The target is ribosomal protein L7Ae/L30e/S12e/Gadd45 from Bacillota.

Target sequence: MLEKLQHAKKVIGIKETKKALKQGEVTVLYIAKDAAKNVVEPIEELAKEQNIAIVPVDSMKKLGQACGIDVAAAVAATIK

Starting minibinder sequence: MSEKGKYALQVLAAMYFSQGSEEARNRFYMIAQEYFDASEISEVVKEARQGKHKEFLPAAKKFKDGDELMKELLQ

Computed backbone of the complex, before any changes:
């Protein structure tokens, strides 16, 4: 499942993911389970309003690794 | 990344990486990702792994938490 994320066209992090959601560009949203809920909740709600699939990931460290970056990521999204 | 932005991120790293816990590191990333992209954050994190965040500890002590820090330093 996460293997596809490494090579996908994507945005990483809260700022870029929120922007992509507002522009209607997101295909799948990934959210780390250990990310602070109050910070990611607005992003999750935007995705639900757009019927975008939300994939939970065990940790921010794992999500960052799946994206091919050397930092932890709270959220990431594949884009059209 | 602006000089002001990089300084703010360096002070933020000093605040949370000095605590040494996984919870503090996660809090750093949660706050940083609201303002910066992954490449900007990676640059500062690499410097912090080398201990360079320690020179920013005096500045970090001026703030109660990372949210106040970002508000004040990024304006």
């Amino acid at each position: 499942m996460l293997e596809k994320l490494q090579h996908a066209k994507k945005v990483i992090g809260i700022k870029e993911t929120k922007k992509a959601l507002k522009q209607g560009e997101v295909t799948v949203l990934y959210i780390a389970k250990d990310a602070a809920k109050n910070v990611v909740e607005p992003i999750e709600e935007l995705a639900k309003e757009q019927n975008i699939a939300i994939v939970p990931v065990d940790s921010m460290k794992k999500l960052g690794q799946a994206c091919g970056i050397d930092v932890a990521a709270a959220v990431a999204a594949t884009i059209k | 990344m602006s000089e002001k932005g990089k300084y703010a991120l360096q002070v933020l790293a000093a605040m949370y990486f000095s605590q040494g816990s996984e919870e503090a590191r996660n809090r750093f990333y949660m706050i940083a990702q609201e303002y910066f992209d992954a490449s900007e954050i990676s640059e500062v994190v690499k410097e912090a792994r080398q201990g360079k965040h320690k020179e920013f500890l005096p500045a970090a002590k001026k703030f109660k938490d990372g949210d106040e820090l970002m508000k004040e330093l990024l304006q």

Every structure and binding change described here is a computed prediction, not a measurement.

The first design puts glutamine in place of Glu34, in the binder's second helix, and is predicted to bind better. Both side chains rest against target Val39, so the contacts do not explain the gain, though a neutral amide may suit that nonpolar neighbor better than a charge. This becomes the working design.

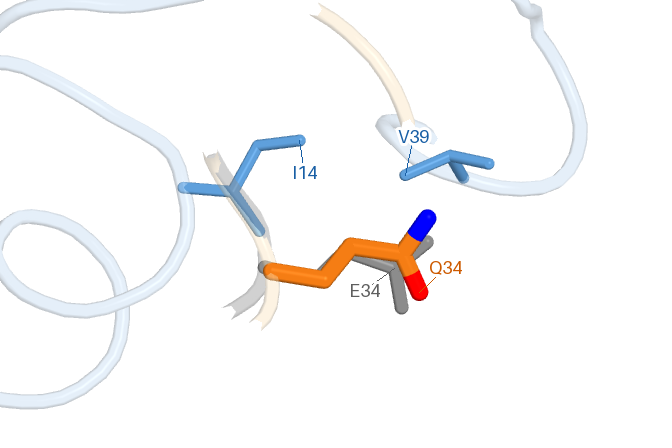
Glutamine in place of Glu34 beside target Ile14 and Val39, with the old side chain gray, the new one orange and the target's residues blue. Throughout, dashed lines are the polar contacts of just the one model drawn; the text follows the consensus of the predictions, so the two can differ.

Asparagine in place of Gln34, with valine in place of Ile41, makes computed binding go down sharply. In the working design, Gln34 lies against target Val39, while Ile41, in the third helix, only grazes target Val71. Both edits shorten a side chain, which may cost reach, but the variant has no reliable placement on the target to confirm this. Neither is kept.

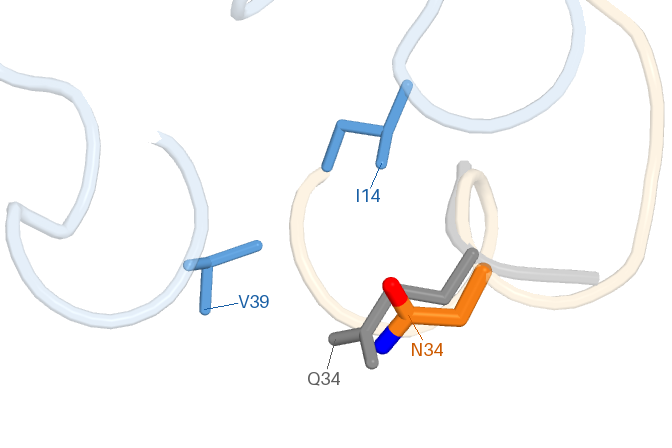
Asparagine in place of Gln34, overlaid on the earlier pose, with target Ile14 and Val39.

With glutamate in place of Met30 and asparagine in place of Glu47, predicted affinity is about unchanged. Glu30 keeps methionine's contacts with target Ala35, Ala36, Val39 and Met60, loses Ala74, and adds a hydrogen bond to the Ala36 backbone. Binder position 47 has no steady target partner in either form. Elsewhere, Ile41 settles against target Val71, but Gln34 leaves target Val39, Ala38 leaves target Ile12, and Arg49 loses its salt bridge to target Asp70. Gains and losses may cancel, and the working design stays.

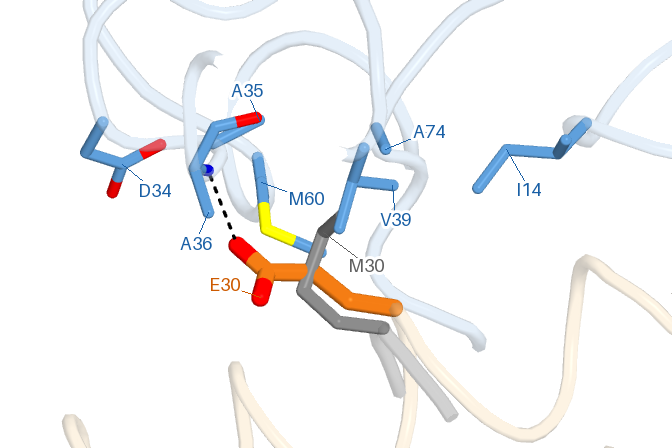
Glutamate in place of Met30, among target Ala35, Ala36, Val39, Met60 and Ala74.

Isoleucine in place of Asn26 and phenylalanine in place of Gln33 are predicted to impair binding greatly. In the working design's second helix, Asn26 touches target Met60, and Gln33 fits against target Ile14 and Ala73 while hydrogen bonding to the backbone of Ala72 and Ala74. A phenyl ring cannot make those bonds, a plausible cause, although the variant's pose is uncertain. Both edits are dropped.

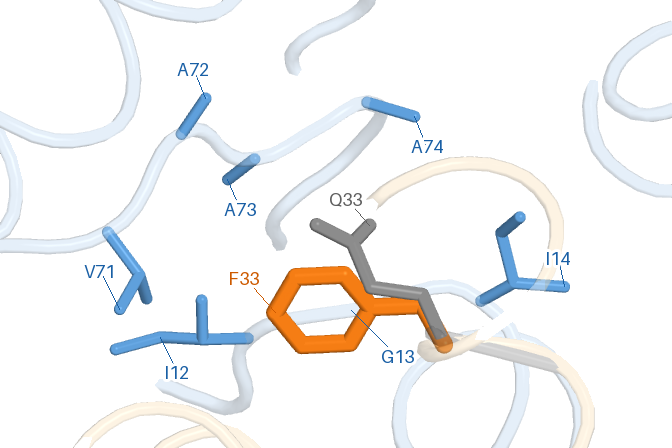
Phenylalanine in place of Gln33, overlaid on the earlier pose, with target Ile14, Ala72, Ala73 and Ala74.

A design with asparagine in place of Gln33 and leucine in place of Asp37 is predicted to bind worse and is set aside. Asp37, in a binder loop, sits against the similarly charged target Glu16, so leucine would remove a possible repulsion. Asparagine, however, may hold its amide too far from the target backbone. No dependable pose emerges, and the two effects cannot be separated.

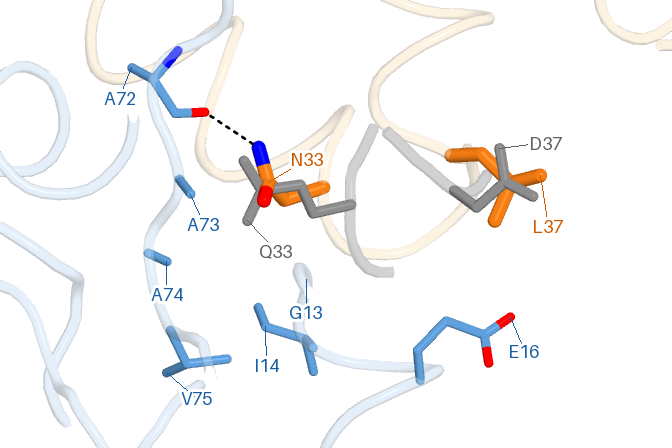
Asparagine in place of Gln33 and leucine in place of Asp37, with target Ile14, Glu16, Ala72 and Ala74.

When glycine stands in place of both Asn26 and Tyr29, predicted affinity decreases. The edits remove the side chains that cover target Met60, in the case of Asn26, and target Val71 and Ala72, in the case of Tyr29. Glycine also tends to loosen helices, so lost packing or a less stable second helix could be responsible. The binder's placement is unclear, and both original residues stay.

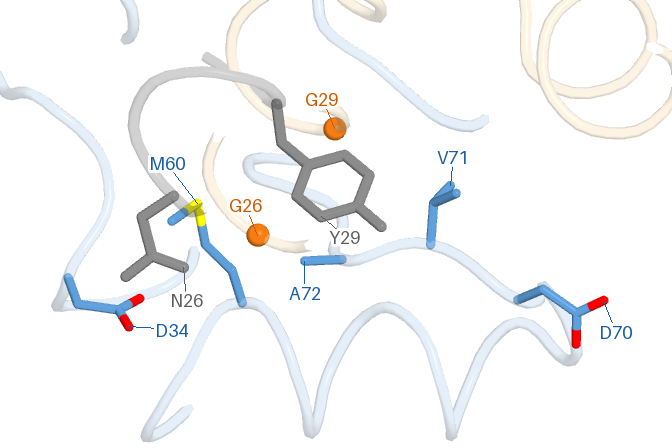
Glycine in place of Tyr29 and Asn26, near target Asp34, Met60, Val71 and Ala72.

Next come phenylalanine in place of Gln34 and histidine in place of Asp37, and computed binding goes down steeply. Rings now replace the side chains that met target Val39 and Glu16. They may fit poorly there, but the modelled complex is too uncertain to show a clash. The pair is discarded.

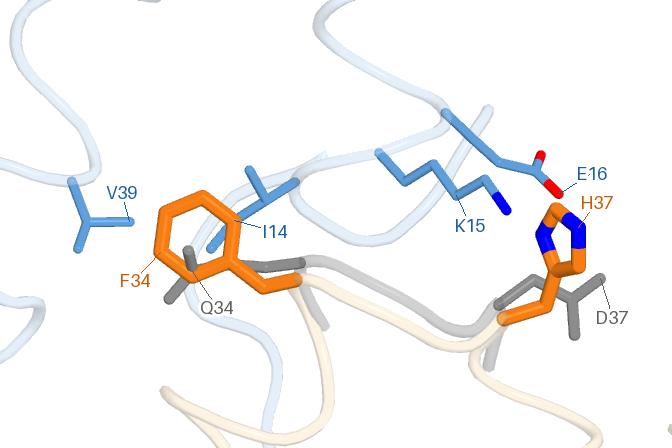
Histidine in place of Asp37 and phenylalanine in place of Gln34, with target Ile14, Lys15, Glu16 and Val39.

Tyrosine in place of Gln34, on its own, is predicted to impair binding. With no trustworthy pose, the fate of the contact with target Val39 is unknown. Still, the loss belongs to this one edit, which suggests that an aromatic ring is too bulky or rigid for the site. Gln34 remains.

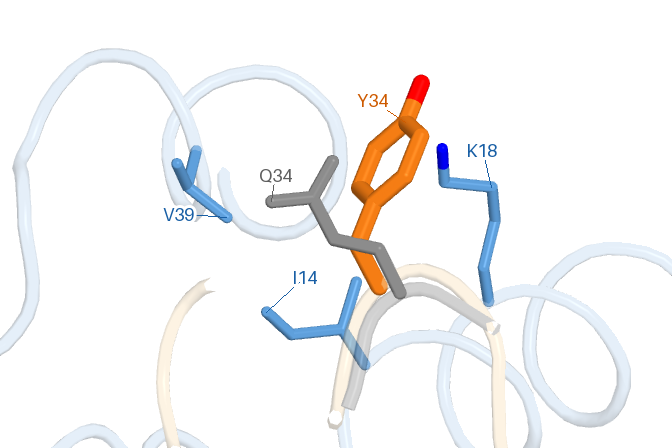
Tyrosine in place of Gln34, near target Ile14, Lys18 and Val39.

Methionine in place of Gln33, paired with serine in place of Arg49, is predicted to bind far worse. Methionine is close to glutamine in size but lacks the amide that bonds to the target backbone. Serine is probably too short to replace Arg49, which reaches from the third helix to target Asp70 with a salt bridge and a hydrogen bond to its backbone. The pose is unresolved and either loss could matter, so the working design stands.

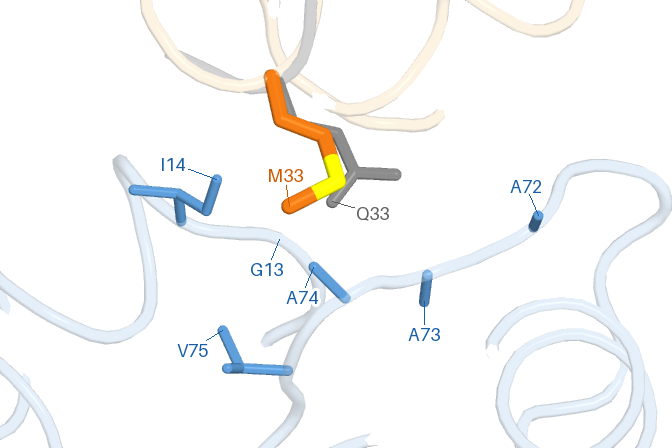
Methionine in place of Gln33, overlaid on the earlier pose, with target Ile14, Ala72, Ala73 and Ala74.

With serine in place of Gln33 as the only edit, predicted affinity decreases greatly. Serine can hydrogen bond, but it probably cannot reach the backbone of target Ala72 and Ala74 or fill the space by Ile14 and Ala73. Although the variant cannot be placed reliably, the result suggests that polarity without length is insufficient here. The edit is not kept.

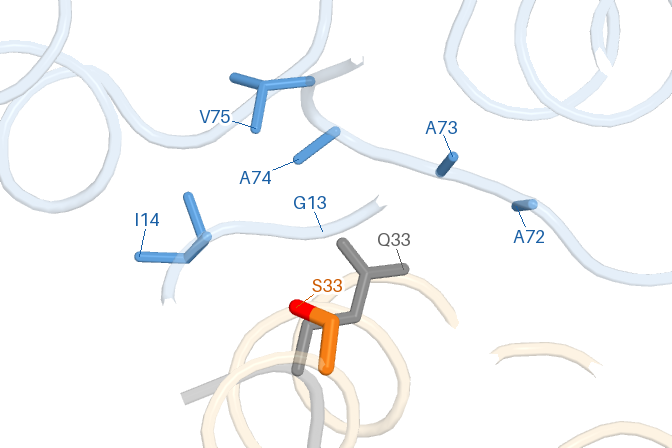
Serine in place of Gln33, with target Gly13, Ile14, Ala72, Ala73 and Ala74.

Glutamate in place of Gln33 and threonine in place of Ala38 are predicted to improve binding. Glu33 nestles against target Gly13, Ile14, Ala73 and Ala74. Its side chain bonds to the backbone of Ile14 and Ala74, where glutamine used Ala72 and Ala74, and its main chain stays bonded to target Lys15. A carboxylate is well suited to accepting hydrogen bonds from backbone NH groups.

In the third helix, where Ala38 simply touched target Ile12, Thr38 hydrogen bonds to that residue's backbone and contacts target Ile69. Binder Tyr29 also picks up target Met60. Either edit could supply the gain, and both enter the working design.

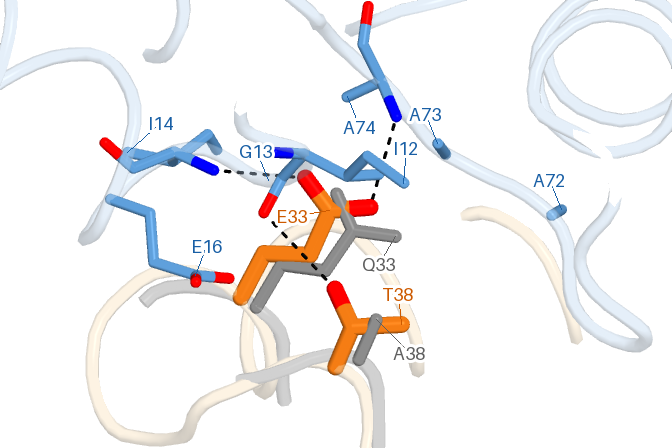
Glutamate in place of Gln33 and threonine in place of Ala38, with target Ile12, Gly13, Ile14, Ala73 and Ala74.

Putting lysine in place of Glu33 and glutamate in place of Tyr35 makes computed binding go far down. Lysine reverses the charge and cannot accept the hydrogen bonds that Glu33 takes from the target backbone. Tyr35 only brushes target Lys15, which makes position 33 the likelier cause, though the paired edits and doubtful pose leave this open. Neither is carried forward.

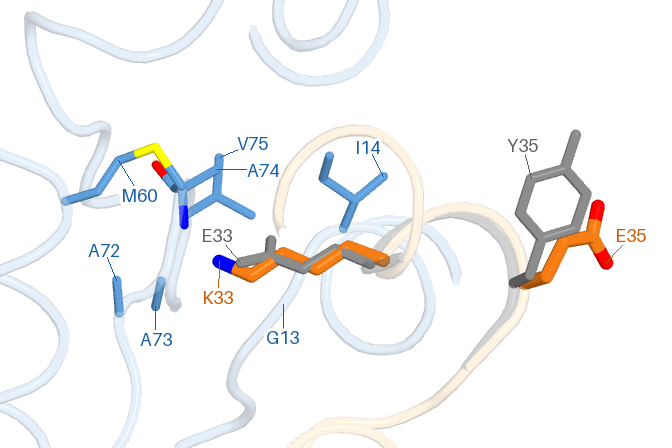
Lysine in place of Glu33 and glutamate in place of Tyr35, overlaid on the earlier pose, with target Gly13, Ile14, Ala73 and Ala74.

The design with methionine in place of Gln34 and lysine in place of Arg49 is predicted to bind much worse. Gln34 touches target Ile14 and Val39 at this stage, whereas methionine keeps only Ile14. Lysine preserves the positive charge but loses the hydrogen bond to the backbone of target Asp70, hardly reaching that residue. Binder Tyr29 and Asp37 also come away from target Met60 and Glu16, respectively. The cost appears spread across the interface, and both edits are dropped.

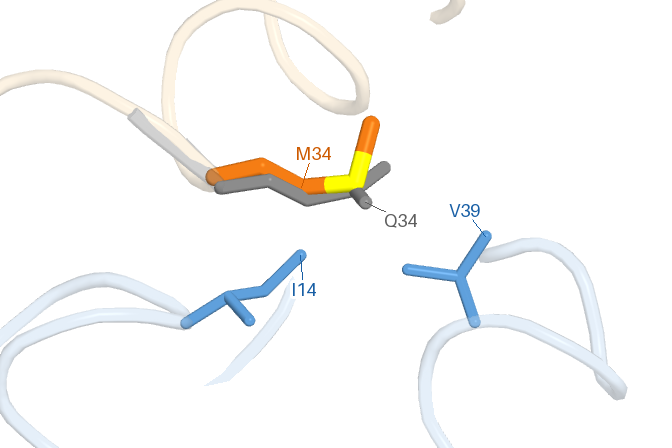
Methionine in place of Gln34, beside target Ile14 and Val39.

With lysine in place of Gln10 and glutamate in place of Met30, predicted affinity increases greatly, and this becomes the working design. Glu30 hydrogen bonds to the backbone of target Ala36 and stays against Ala36 and Val39, giving up methionine's contacts with Ala35, Met60 and Ala74. Binder Gln34 also loses target Val39. Position 10, in the first helix, has no lasting target contact before or after.

The new hydrogen bond is a tempting explanation, but Glu30 made it earlier, alongside Asn47, with no net gain. The difference could lie in Lys10, in the absence of Asn47, or in the presence of Glu33 and Thr38.

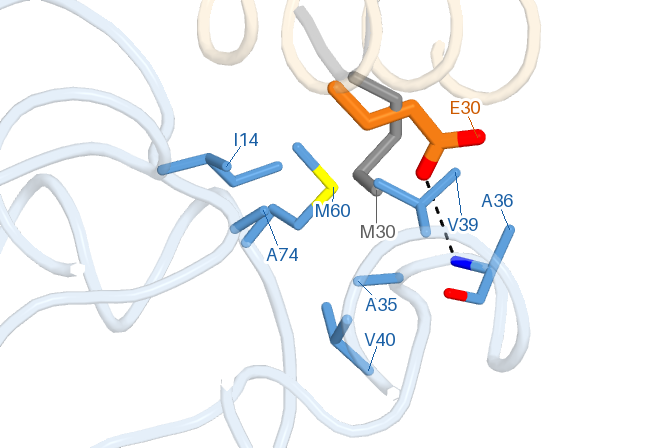
Glutamate in place of Met30, with target Ala35, Ala36, Val39, Met60 and Ala74.

Methionine in place of Gln34, now with serine in place of Thr38, is predicted to impair binding. Met34 adds target Val39 to the contact with Ile14, and the backbone of binder Tyr35 gains a hydrogen bond to target Lys15. Ser38 keeps the main-chain bond to target Glu16 and touches Ile12, but no longer bonds to the Ile12 backbone. Threonine's methyl group may help orient its hydroxyl, although methionine could share the blame. The working design is unchanged.

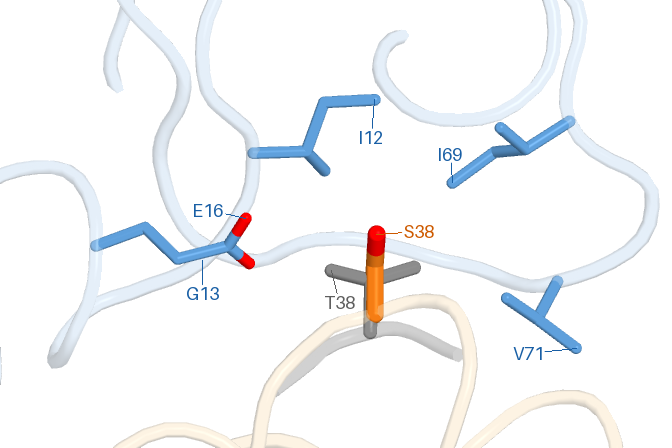
Serine in place of Thr38, near target Ile12, Glu16 and Ile69.

Alanine in place of Glu23 and glutamine in place of Glu33 send computed binding sharply down. Position 23 makes no steady contact with the target either way. Gln33 returns to bonding with the backbone of target Ala72 and Ala74, giving up the Ile14 hydrogen bond and the Ala73 contact, while binder Val45 parts from target Val71. This supports a preference for the carboxylate, though an indirect effect of Ala23 is possible. Both glutamates stay.

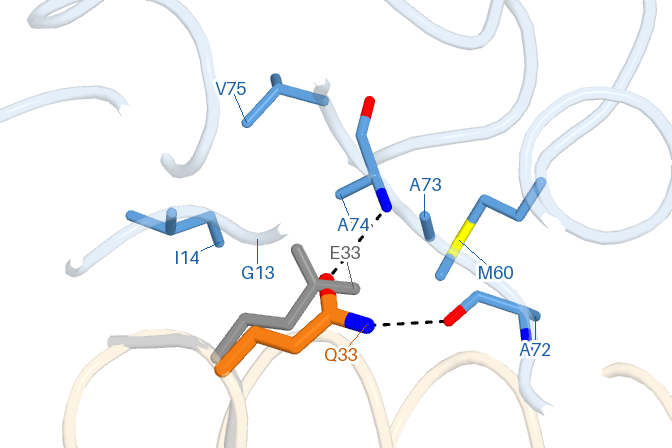
Glutamine in place of Glu33, with target Gly13, Ile14, Ala72, Ala73 and Ala74.

Arginine in place of Glu22 leaves predicted affinity essentially level. Glu22, in the second helix, only skims target Lys61, whereas arginine forms a salt bridge with target Asp34. Binder Thr38 also gains packing against target Ile12. The new ion pair may do little more than repay the cost of shedding water, and the edit is not adopted.

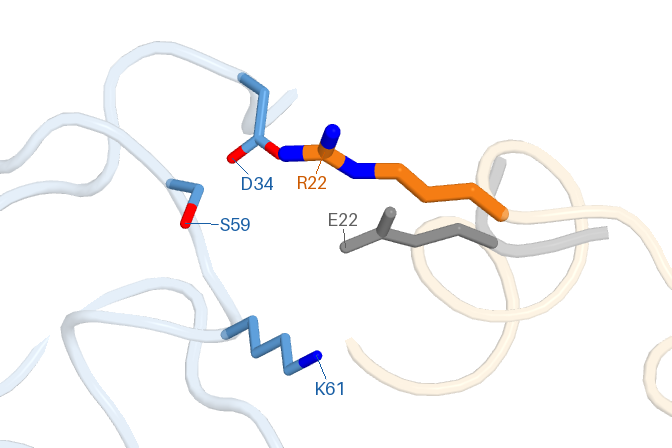
Arginine in place of Glu22, near target Asp34, Ser59 and Lys61.

The best design overall has lysine in place of Gln10, glutamate in place of both Met30 and Gln33, glutamine in place of Glu34 and threonine in place of Ala38. It is predicted to bind far better than the starting design, and its interface is modelled with confidence.

Final sequence: MSEKGKYALKVLAAMYFSQGSEEARNRFYEIAEQYFDTSEISEVVKEARQGKHKEFLPAAKKFKDGDELMKELLQ

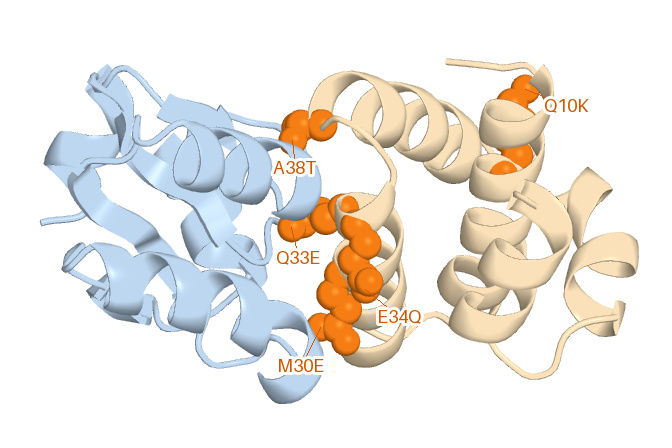
The whole final complex, with the target pale blue, the binder pale orange and the side chains that differ from the start as orange spheres.

The predictions favor a binder that hydrogen bonds to this target's backbone and covers the nonpolar residues nearby. At binder position 33 they favor glutamate, long enough to reach the backbone of target Ile14 and Ala74. Glutamate at 30, threonine at 38 and arginine at 49 bond to the backbone of target Ala36, Ile12 and Asp70, respectively, although all of these preferences rest on paired edits. At position 34, beside target Ile14, neutral glutamine is directly favored over glutamate and tyrosine.

Around this core, binder Tyr29 covers target Met60, Val71 and Ala72, binder Val45 meets target Val71, and binder Asn26 touches target Met60 and bonds to Asp34. Binder Asp37 forms a salt bridge with target Lys15 despite the nearby Glu16, and neither design that replaces it improves computed binding.

The predictions argue against short, nonpolar or positive side chains at binder position 33, aromatic rings at 34, glycines at 26 and 29 together, and, less directly, asparagine or methionine at 34 and shorter replacements for Arg49. They also show that an added salt bridge, such as the one from position 22, need not raise predicted affinity.